# An antibody Fv against an acyl carrier-related protein

The target is the peptide maturation system acyl carrier-related protein of Faecalicatena contorta.

Target sequence: MCTINEFNKIMVKRSGIDFSQNTQLWNTPLLGNELNIPVRELILIYFDIESVFKFKVPEDEIIEGCFKTYDSILKMIKKYVTLEY

Starting Fv: VH: DVQLQESGPSLVKPSQTLSLTCSVTGDIKKEDYWSWIRKFPGNRLEYMGYVKDDGSTVYNPSLKSRISITRDTSKNQYYLDLNSVTTEDTATYYCANYGLDYWGQGTLVTVSA VL: DIVLTQSPATLSVTPGNSVSLSCRASQSVIFGLHWYQQKSHESPRLLIKAISIRASGIPSRFSGSGSGTDFTLSINSVETEDFGMYFCQQMFSEPITFGGGTKLEIK

The site is largely helical. Target residues Val39, Leu42, Ile43, Tyr46, Phe47 and Ile62 offer a hydrophobic surface, extended by Leu31, Pro38 and Phe67 in the loops, while Arg40 and Glu41 supply charge. The starting Fv engages it mainly through VL: Ile30, Phe31 and Phe92 of that chain cover nonpolar side chains, and VL Lys49 hydrogen-bonds to the backbone of target Leu31. VH contributes Tyr98, which rests against target Arg40.

All structures and outcomes here are computed predictions, not laboratory measurements. Numbering is sequential along each chain, and from here on residues without a VH or VL label belong to the target. Each variant is made from the working design, the best so far, and compared with it.

## VH Y98W and VL F92Q

Introducing VH Y98W and VL F92Q sharply decreases predicted affinity. VH Tyr98 originally lies against Arg40 and VL Phe92 against Phe47, but the variant cannot be placed reliably on the target. The larger indole may fit poorly, or glutamine may be a poor partner for Phe47. The starting Fv remains the working design.

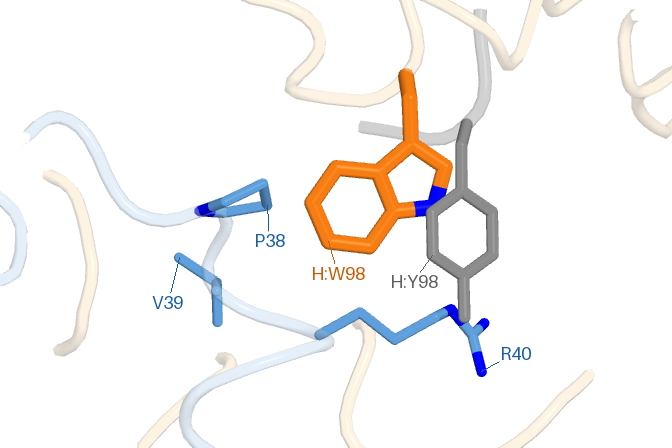
VH Y98W is shown with the old side chain gray, the new one orange, and target Pro38, Val39 and Arg40 blue. In every panel, a dashed line is a polar contact in that particular model; some don't hold up in repeat predictions, and the text doesn't count them.

## VH E31D, VL I30L and VL M91L

The model indicates that VH E31D, VL I30L and VL M91L together strengthen the interface. VL Leu30 keeps the contacts that isoleucine makes with Tyr46 and Ile62. Where VL Met91 leans on Arg40, VL Leu91 meets Val39 and hydrogen-bonds to Arg40 through its own backbone. VH Tyr98 also gains contact with Glu41, while VH position 31 has no steady partner before or after. A better fit around Val39 to Glu41 is a plausible cause, and all three mutations are carried forward.

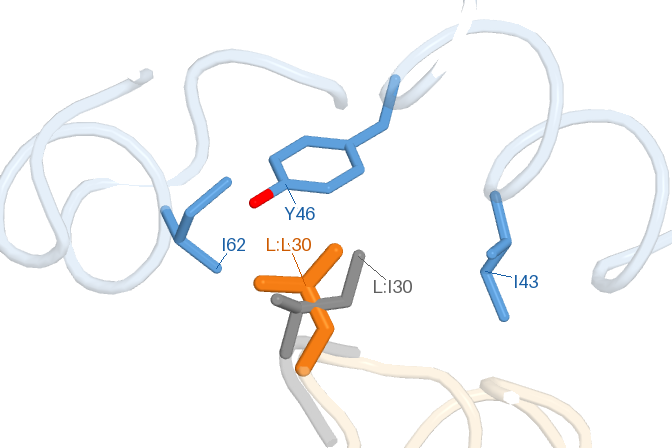
VL I30L is shown with target Ile43, Tyr46 and Ile62.

## VH Y33F, VH Y98F and VL F92Y

Compared with the working design, the variant carrying VH Y33F, VH Y98F and VL F92Y shows essentially no change in predicted affinity. VH Phe98 preserves the packing against Pro38, Arg40 and Glu41 but, lacking a hydroxyl, loses the hydrogen bond to Glu41. VH position 33 still only grazes Glu41, and VL Tyr92 retains the contacts with Arg40 and Phe47. The lost bond may be dispensable, or offset by a new contact between VL Glu94 and Arg40. The mutations are not kept.

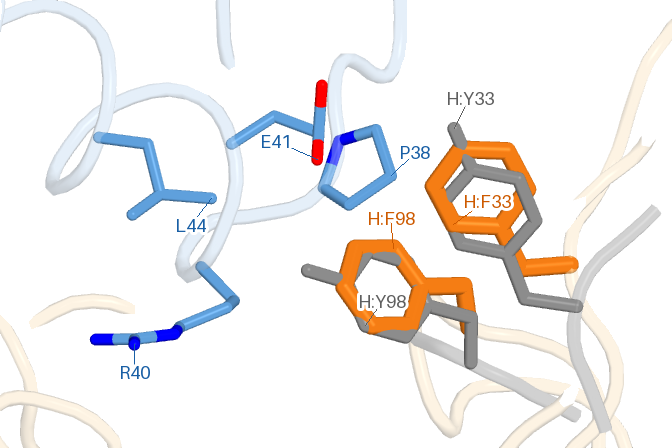
VH Y98F and VH Y33F are shown with target Pro38, Arg40, Glu41 and Leu44.

## VH G99D and VL L30F

Introducing VH G99D and VL L30F lowers predicted affinity. VL Phe30 meets the same Tyr46 and Ile62 as leucine, and VH Asp99 reaches Pro38, where glycine has no steady contact. VL gains contacts with Arg40, Glu59 and Ile63, but VH Tyr98 loses both its packing and its hydrogen bond with Glu41. Repulsion between the new carboxylate and Glu41 could contribute, as could the bulk of the new ring. Neither mutation is retained.

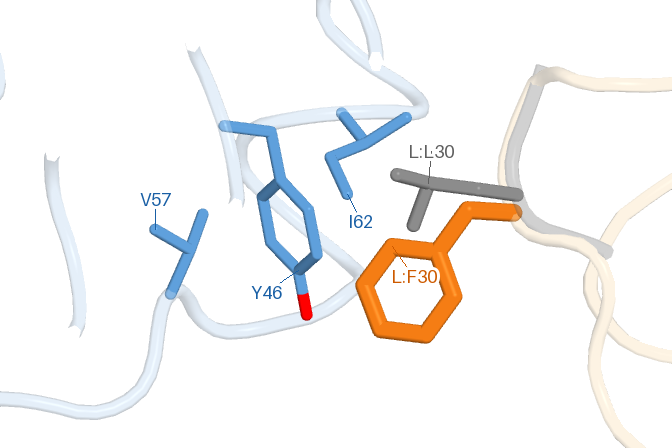
VL L30F is shown with target Tyr46, Val57 and Ile62.

## VL L33V and VL F92Y

In the model, VL L33V with VL F92Y greatly weakens the interface, and the pair is set aside. The contacts do not explain this: VL Tyr92 keeps the backbone bond to Arg40 and the contact with Phe47, and VL position 33 has no steady partner in either form. Because VL F92Y is tolerated in an earlier combination, suspicion falls on VL L33V, which might alter the internal support of CDR-L1.

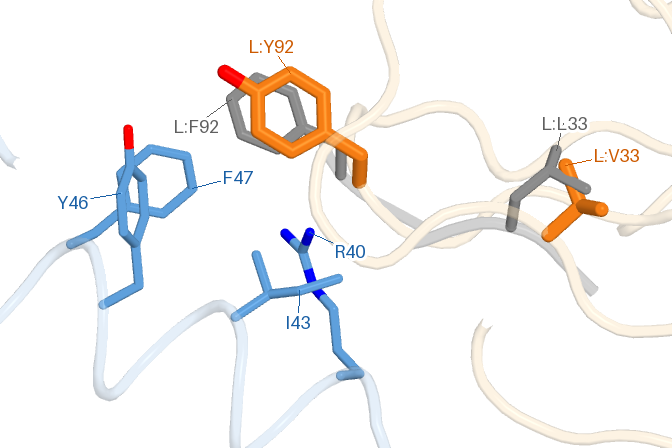
VL F92Y and VL L33V are shown with target Arg40, Ile43, Tyr46 and Phe47.

## VH K30Y and VL F92E

Relative to the working design, the variant with VH K30Y and VL F92E shows a large loss of predicted affinity. It has no dependable binding mode and is dropped. VH Lys30 has no steady target contact to lose, whereas VL Phe92 lies against Phe47. Placing a carboxylate beside that nonpolar ring is the likelier cause, although the two mutations are not separated.

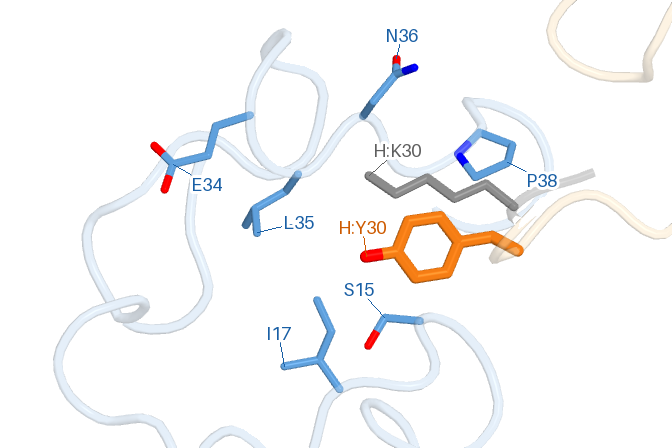
VH K30Y is shown with target Ser15, Ile17, Glu34, Leu35, Asn36 and Pro38.

## VH K30R, VL L30Q and VL F31S

Introducing VH K30R, VL L30Q and VL F31S greatly reduces predicted affinity and leaves the complex ill-defined. In the working design, which stands, VL Leu30 covers Tyr46 and Ile62, and VL Phe31 sits among Val39, Leu42, Ile43 and Phe67. Polar replacements probably forfeit much of this hydrophobic burial. The VH mutation conserves charge at a position without steady contact.

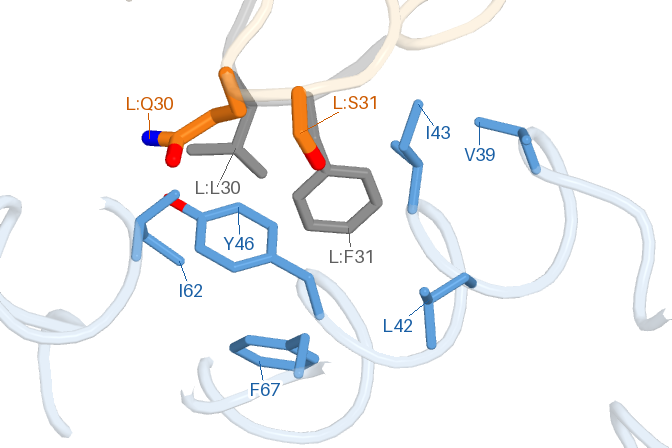
VL F31S and VL L30Q, overlaid on the working design's pose, are shown with target Val39, Leu42, Ile43, Tyr46, Ile62 and Phe67.

## VL L30V, VL G32N and VL F92L

The model finds the interface much weaker with VL L30V, VL G32N and VL F92L, and offers no trustworthy placement. The side chains facing Tyr46, Ile62 and Phe47 stay hydrophobic but shrink. Meanwhile VL Gly32, which just brushes Val39 and Ile43, acquires a polar side chain where room may be scarce. Either lost reach or crowding could be responsible, and none of the mutations is kept.

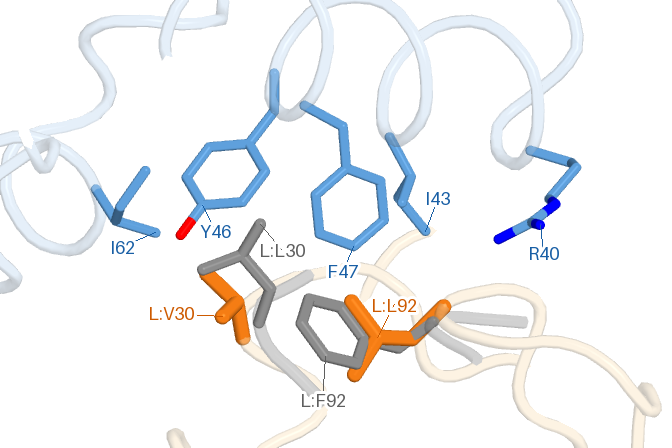
VL F92L and VL L30V, overlaid on the working design's pose, are shown with target Arg40, Ile43, Tyr46, Phe47 and Ile62.

## VH G99N, VL I51A and VL A55V

Against the working design, the variant carrying VH G99N, VL I51A and VL A55V shows a gain in predicted affinity. Unlike glycine, VH Asn99 rests on Pro38 and hydrogen-bonds to the backbone of Val39. Asparagine is close in size to the aspartate tried earlier, but it is neutral and can donate hydrogen bonds, which may suit a surface near Glu41. Neither VL position contacts the target steadily, though indirect effects remain possible. All three mutations join the working design.

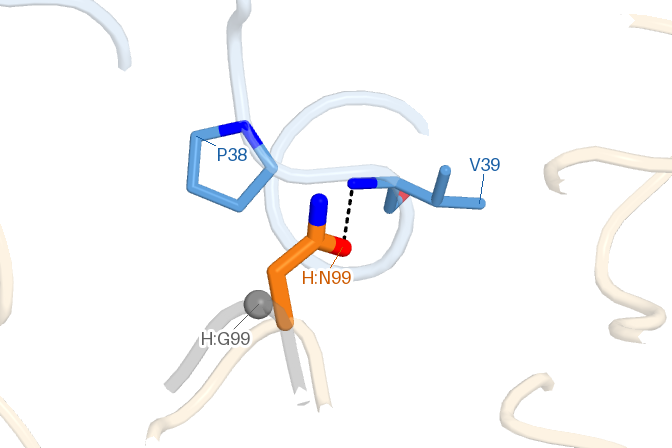
VH G99N is shown with target Pro38 and Val39.

## VH N99F, VL K49W and VL S56Y

Introducing VH N99F, VL K49W and VL S56Y causes a steep fall in predicted affinity, with no well-defined complex. Phenylalanine cannot reproduce the side-chain hydrogen bonding of VH Asn99. Tryptophan replaces VL Lys49, a framework residue that bonds to Asn36 and the Leu31 backbone while lying along Leu31 and Val39. VL Ser56 only skims Asn33. Lost polar bonds and added bulk are both plausible causes, and the variant is discarded.

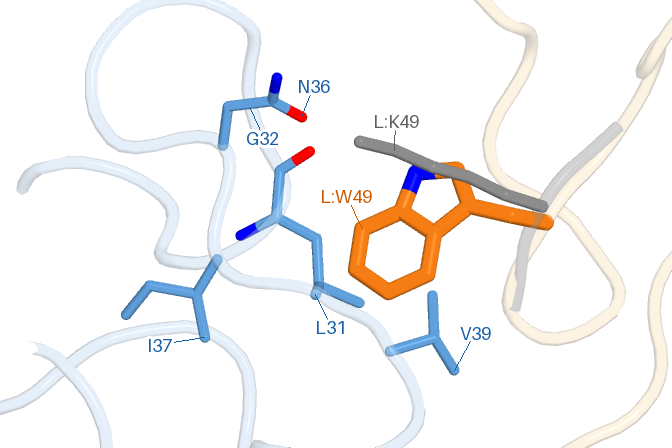
VL K49W, overlaid on the working design's pose, is shown with target Leu31, Gly32, Asn36, Ile37 and Val39.

## VH N99G and VL L91S

According to the model, VH N99G with VL L91S weakens the interface. The return to glycine removes the Pro38 contact and the Val39 hydrogen bond. VL Ser91 keeps the backbone bond to Arg40 and also packs against it. The result supports a useful role for VH Asn99, although losing the leucine may also matter. The working design is unchanged.

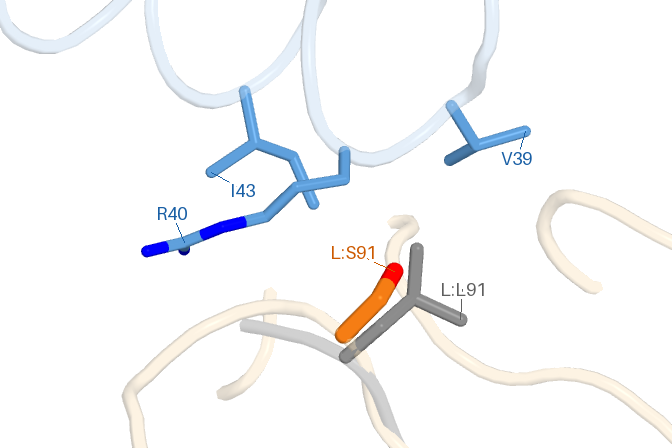
VL L91S is shown with target Val39, Arg40 and Ile43.

## VH I28V and VL I96L

Compared with the working design, the Fv bearing VH I28V and VL I96L gains predicted affinity, and both mutations are carried forward. VH position 28 has no steady contact in either form, and VL Leu96 comes just within reach of Arg40, which isoleucine does not steadily touch. So marginal a contact does little to explain the gain.

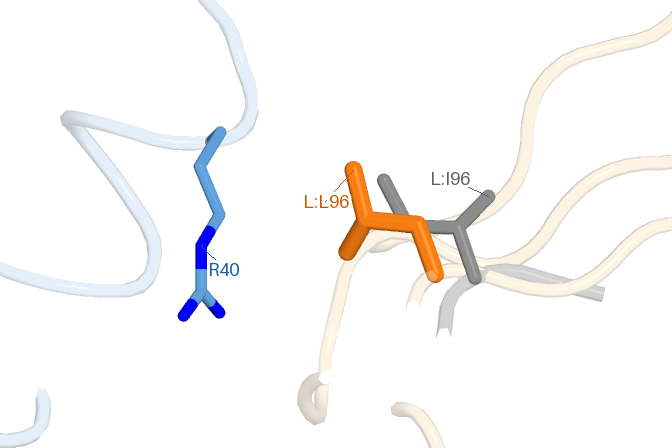
VL I96L is shown with target Arg40.

## VL F31W, VL A50G and VL E94D

Introducing VL F31W, VL A50G and VL E94D leaves predicted affinity about the same. VL Trp31 occupies much the same hydrophobic patch as phenylalanine, exchanging Val39 for Tyr46, and VL Asp94 preserves the salt bridge that glutamate makes with Arg40. VL Gly50 gives up most of alanine's contact with Val39. Elsewhere, VL Leu30 gains Ile43 and VL Lys49 loses its packing against Leu31. Gains and losses may cancel, and the mutations are not adopted.

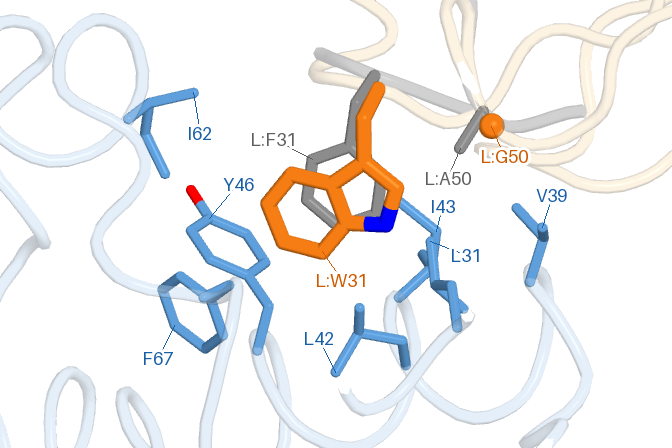
VL F31W and VL A50G are shown with target Leu31, Val39, Leu42, Ile43, Tyr46, Ile62 and Phe67.

## VL F31T, VL K49M and VL L96W

The model predicts that VL F31T, VL K49M and VL L96W severely weaken the interface, and it settles on no clear binding mode. Threonine is probably too small to fill the patch under VL Phe31, methionine lacks the hydrogen-bonding amine of VL Lys49, and tryptophan adds bulk near Arg40. Any of these could contribute, and all are left behind.

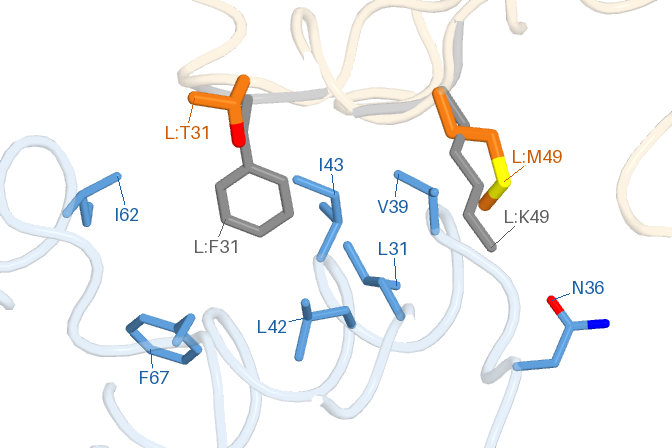
VL F31T and VL K49M, overlaid on the working design's pose, are shown with target Leu31, Asn36, Val39, Leu42, Ile43, Ile62 and Phe67.

## VL I53L, VL L91V and VL F92L

Relative to the working design, the variant with VL I53L, VL L91V and VL F92L loses predicted affinity and is not kept. VL Leu53 touches Cys66 as well as Leu31, and VL Val91 adds packing against Val39 and Arg40. However, VL Leu92 no longer reaches Phe47, though it holds Ile43 and the backbone bond to Arg40, and VL Lys49 stops packing against Leu31. The new contacts apparently fail to compensate, which suggests that the aromatic pairing with Phe47 has value.

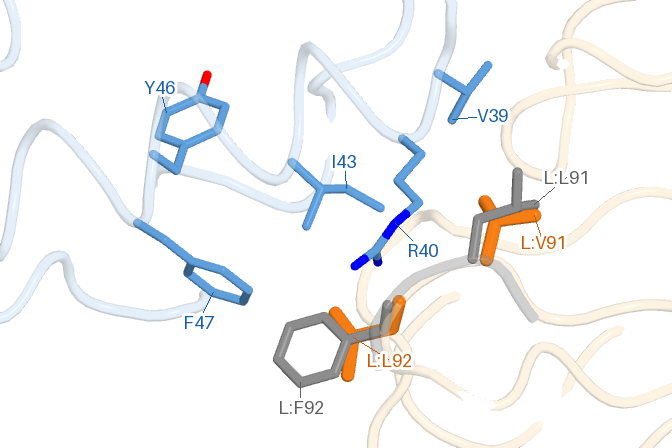
VL F92L and VL L91V are shown with target Val39, Arg40, Ile43, Tyr46 and Phe47.

## VH N99Y, VL G32S and VL E94P

Introducing VH N99Y, VL G32S and VL E94P sharply lowers predicted affinity and leaves the Fv's position uncertain. Tyrosine replaces the compact amide beside Pro38 and Val39, and serine adds a side chain close to Val39 and Ile43. Proline removes the charge that pairs with Arg40 and may also reshape CDR-L3. The loss cannot be assigned to one mutation, and the working design stands.

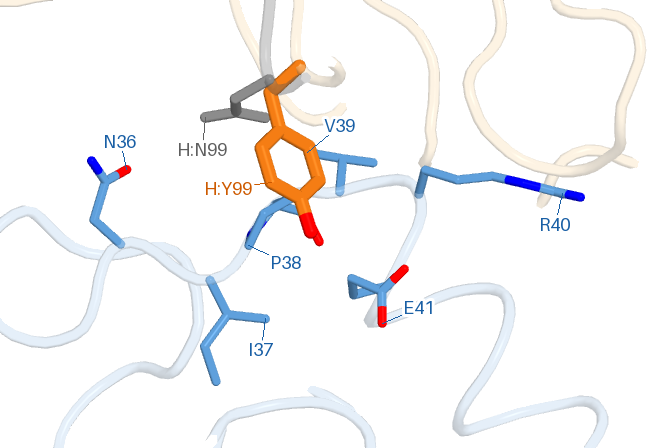
VH N99Y, overlaid on the working design's pose, is shown with target Asn36, Ile37, Pro38, Val39, Arg40 and Glu41.

## VL G32I and VL H34W

In the model, VL G32I with VL H34W weakens the interface greatly. Both enlarged side chains press against Val39, which histidine already contacts and glycine only brushes, and the Fv shifts on the target. VH Tyr33 picks up Pro38, Arg40 and a hydrogen bond to Glu41, but VH Tyr98 loses Glu41 and VL Leu30 loses Tyr46. The extra bulk appears to lever the Fv out of its preferred fit, and neither mutation is retained.

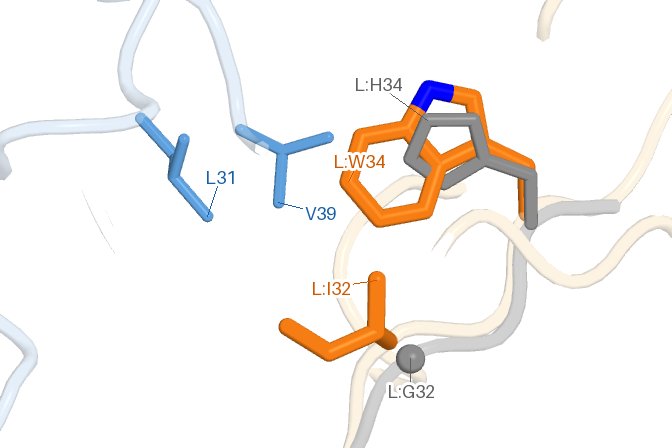
VL H34W and VL G32I are shown with target Leu31 and Val39, with the earlier binder overlaid on the new pose.

## The resulting design

The best design overall carries VH I28V, E31D and G99N together with VL I30L, I51A, A55V, M91L and I96L. Its interface is modelled with confidence and is predicted to be far better than that of the starting Fv.

Final Fv: VH: DVQLQESGPSLVKPSQTLSLTCSVTGDVKKDDYWSWIRKFPGNRLEYMGYVKDDGSTVYNPSLKSRISITRDTSKNQYYLDLNSVTTEDTATYYCANYNLDYWGQGTLVTVSA VL: DIVLTQSPATLSVTPGNSVSLSCRASQSVLFGLHWYQQKSHESPRLLIKAASIRVSGIPSRFSGSGSGTDFTLSINSVETEDFGMYFCQQLFSEPLTFGGGTKLEIK

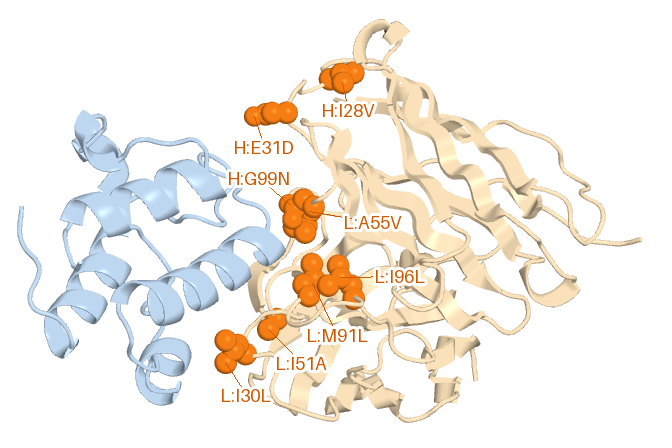
The final complex is shown with the target pale blue, the binder pale orange, and side chains that differ from the start as orange spheres.

## What the target asks of a binder

Because every variant combines mutations, the preferences of single positions are inferences. The predictions favor hydrophobic cover from VL: leucine at position 30 against Tyr46 and Ile62, a large aromatic at 31 over Leu42, Ile43 and Phe67, and phenylalanine at 92 against Ile43 and Phe47.

Around this core they favor specific polar partners. VL Lys49 bonds to Asn36 and the Leu31 backbone, and VH Asn99 to the Val39 backbone. Arg40 is met by an acidic side chain at VL 94 and by the backbone at VL 91 and 92. A tyrosine or phenylalanine ring at VH 98 spans Pro38, Arg40 and Glu41.

The predictions disfavor combinations that put small or strongly polar residues at VL 30, 31 or 92, replace VL Lys49, or place an acid or an aromatic at VH 99. They also argue for leaving VL Leu33 alone and for avoiding added bulk beside Val39, where VL Gly32 and VL His34 appear to leave the target the room it needs.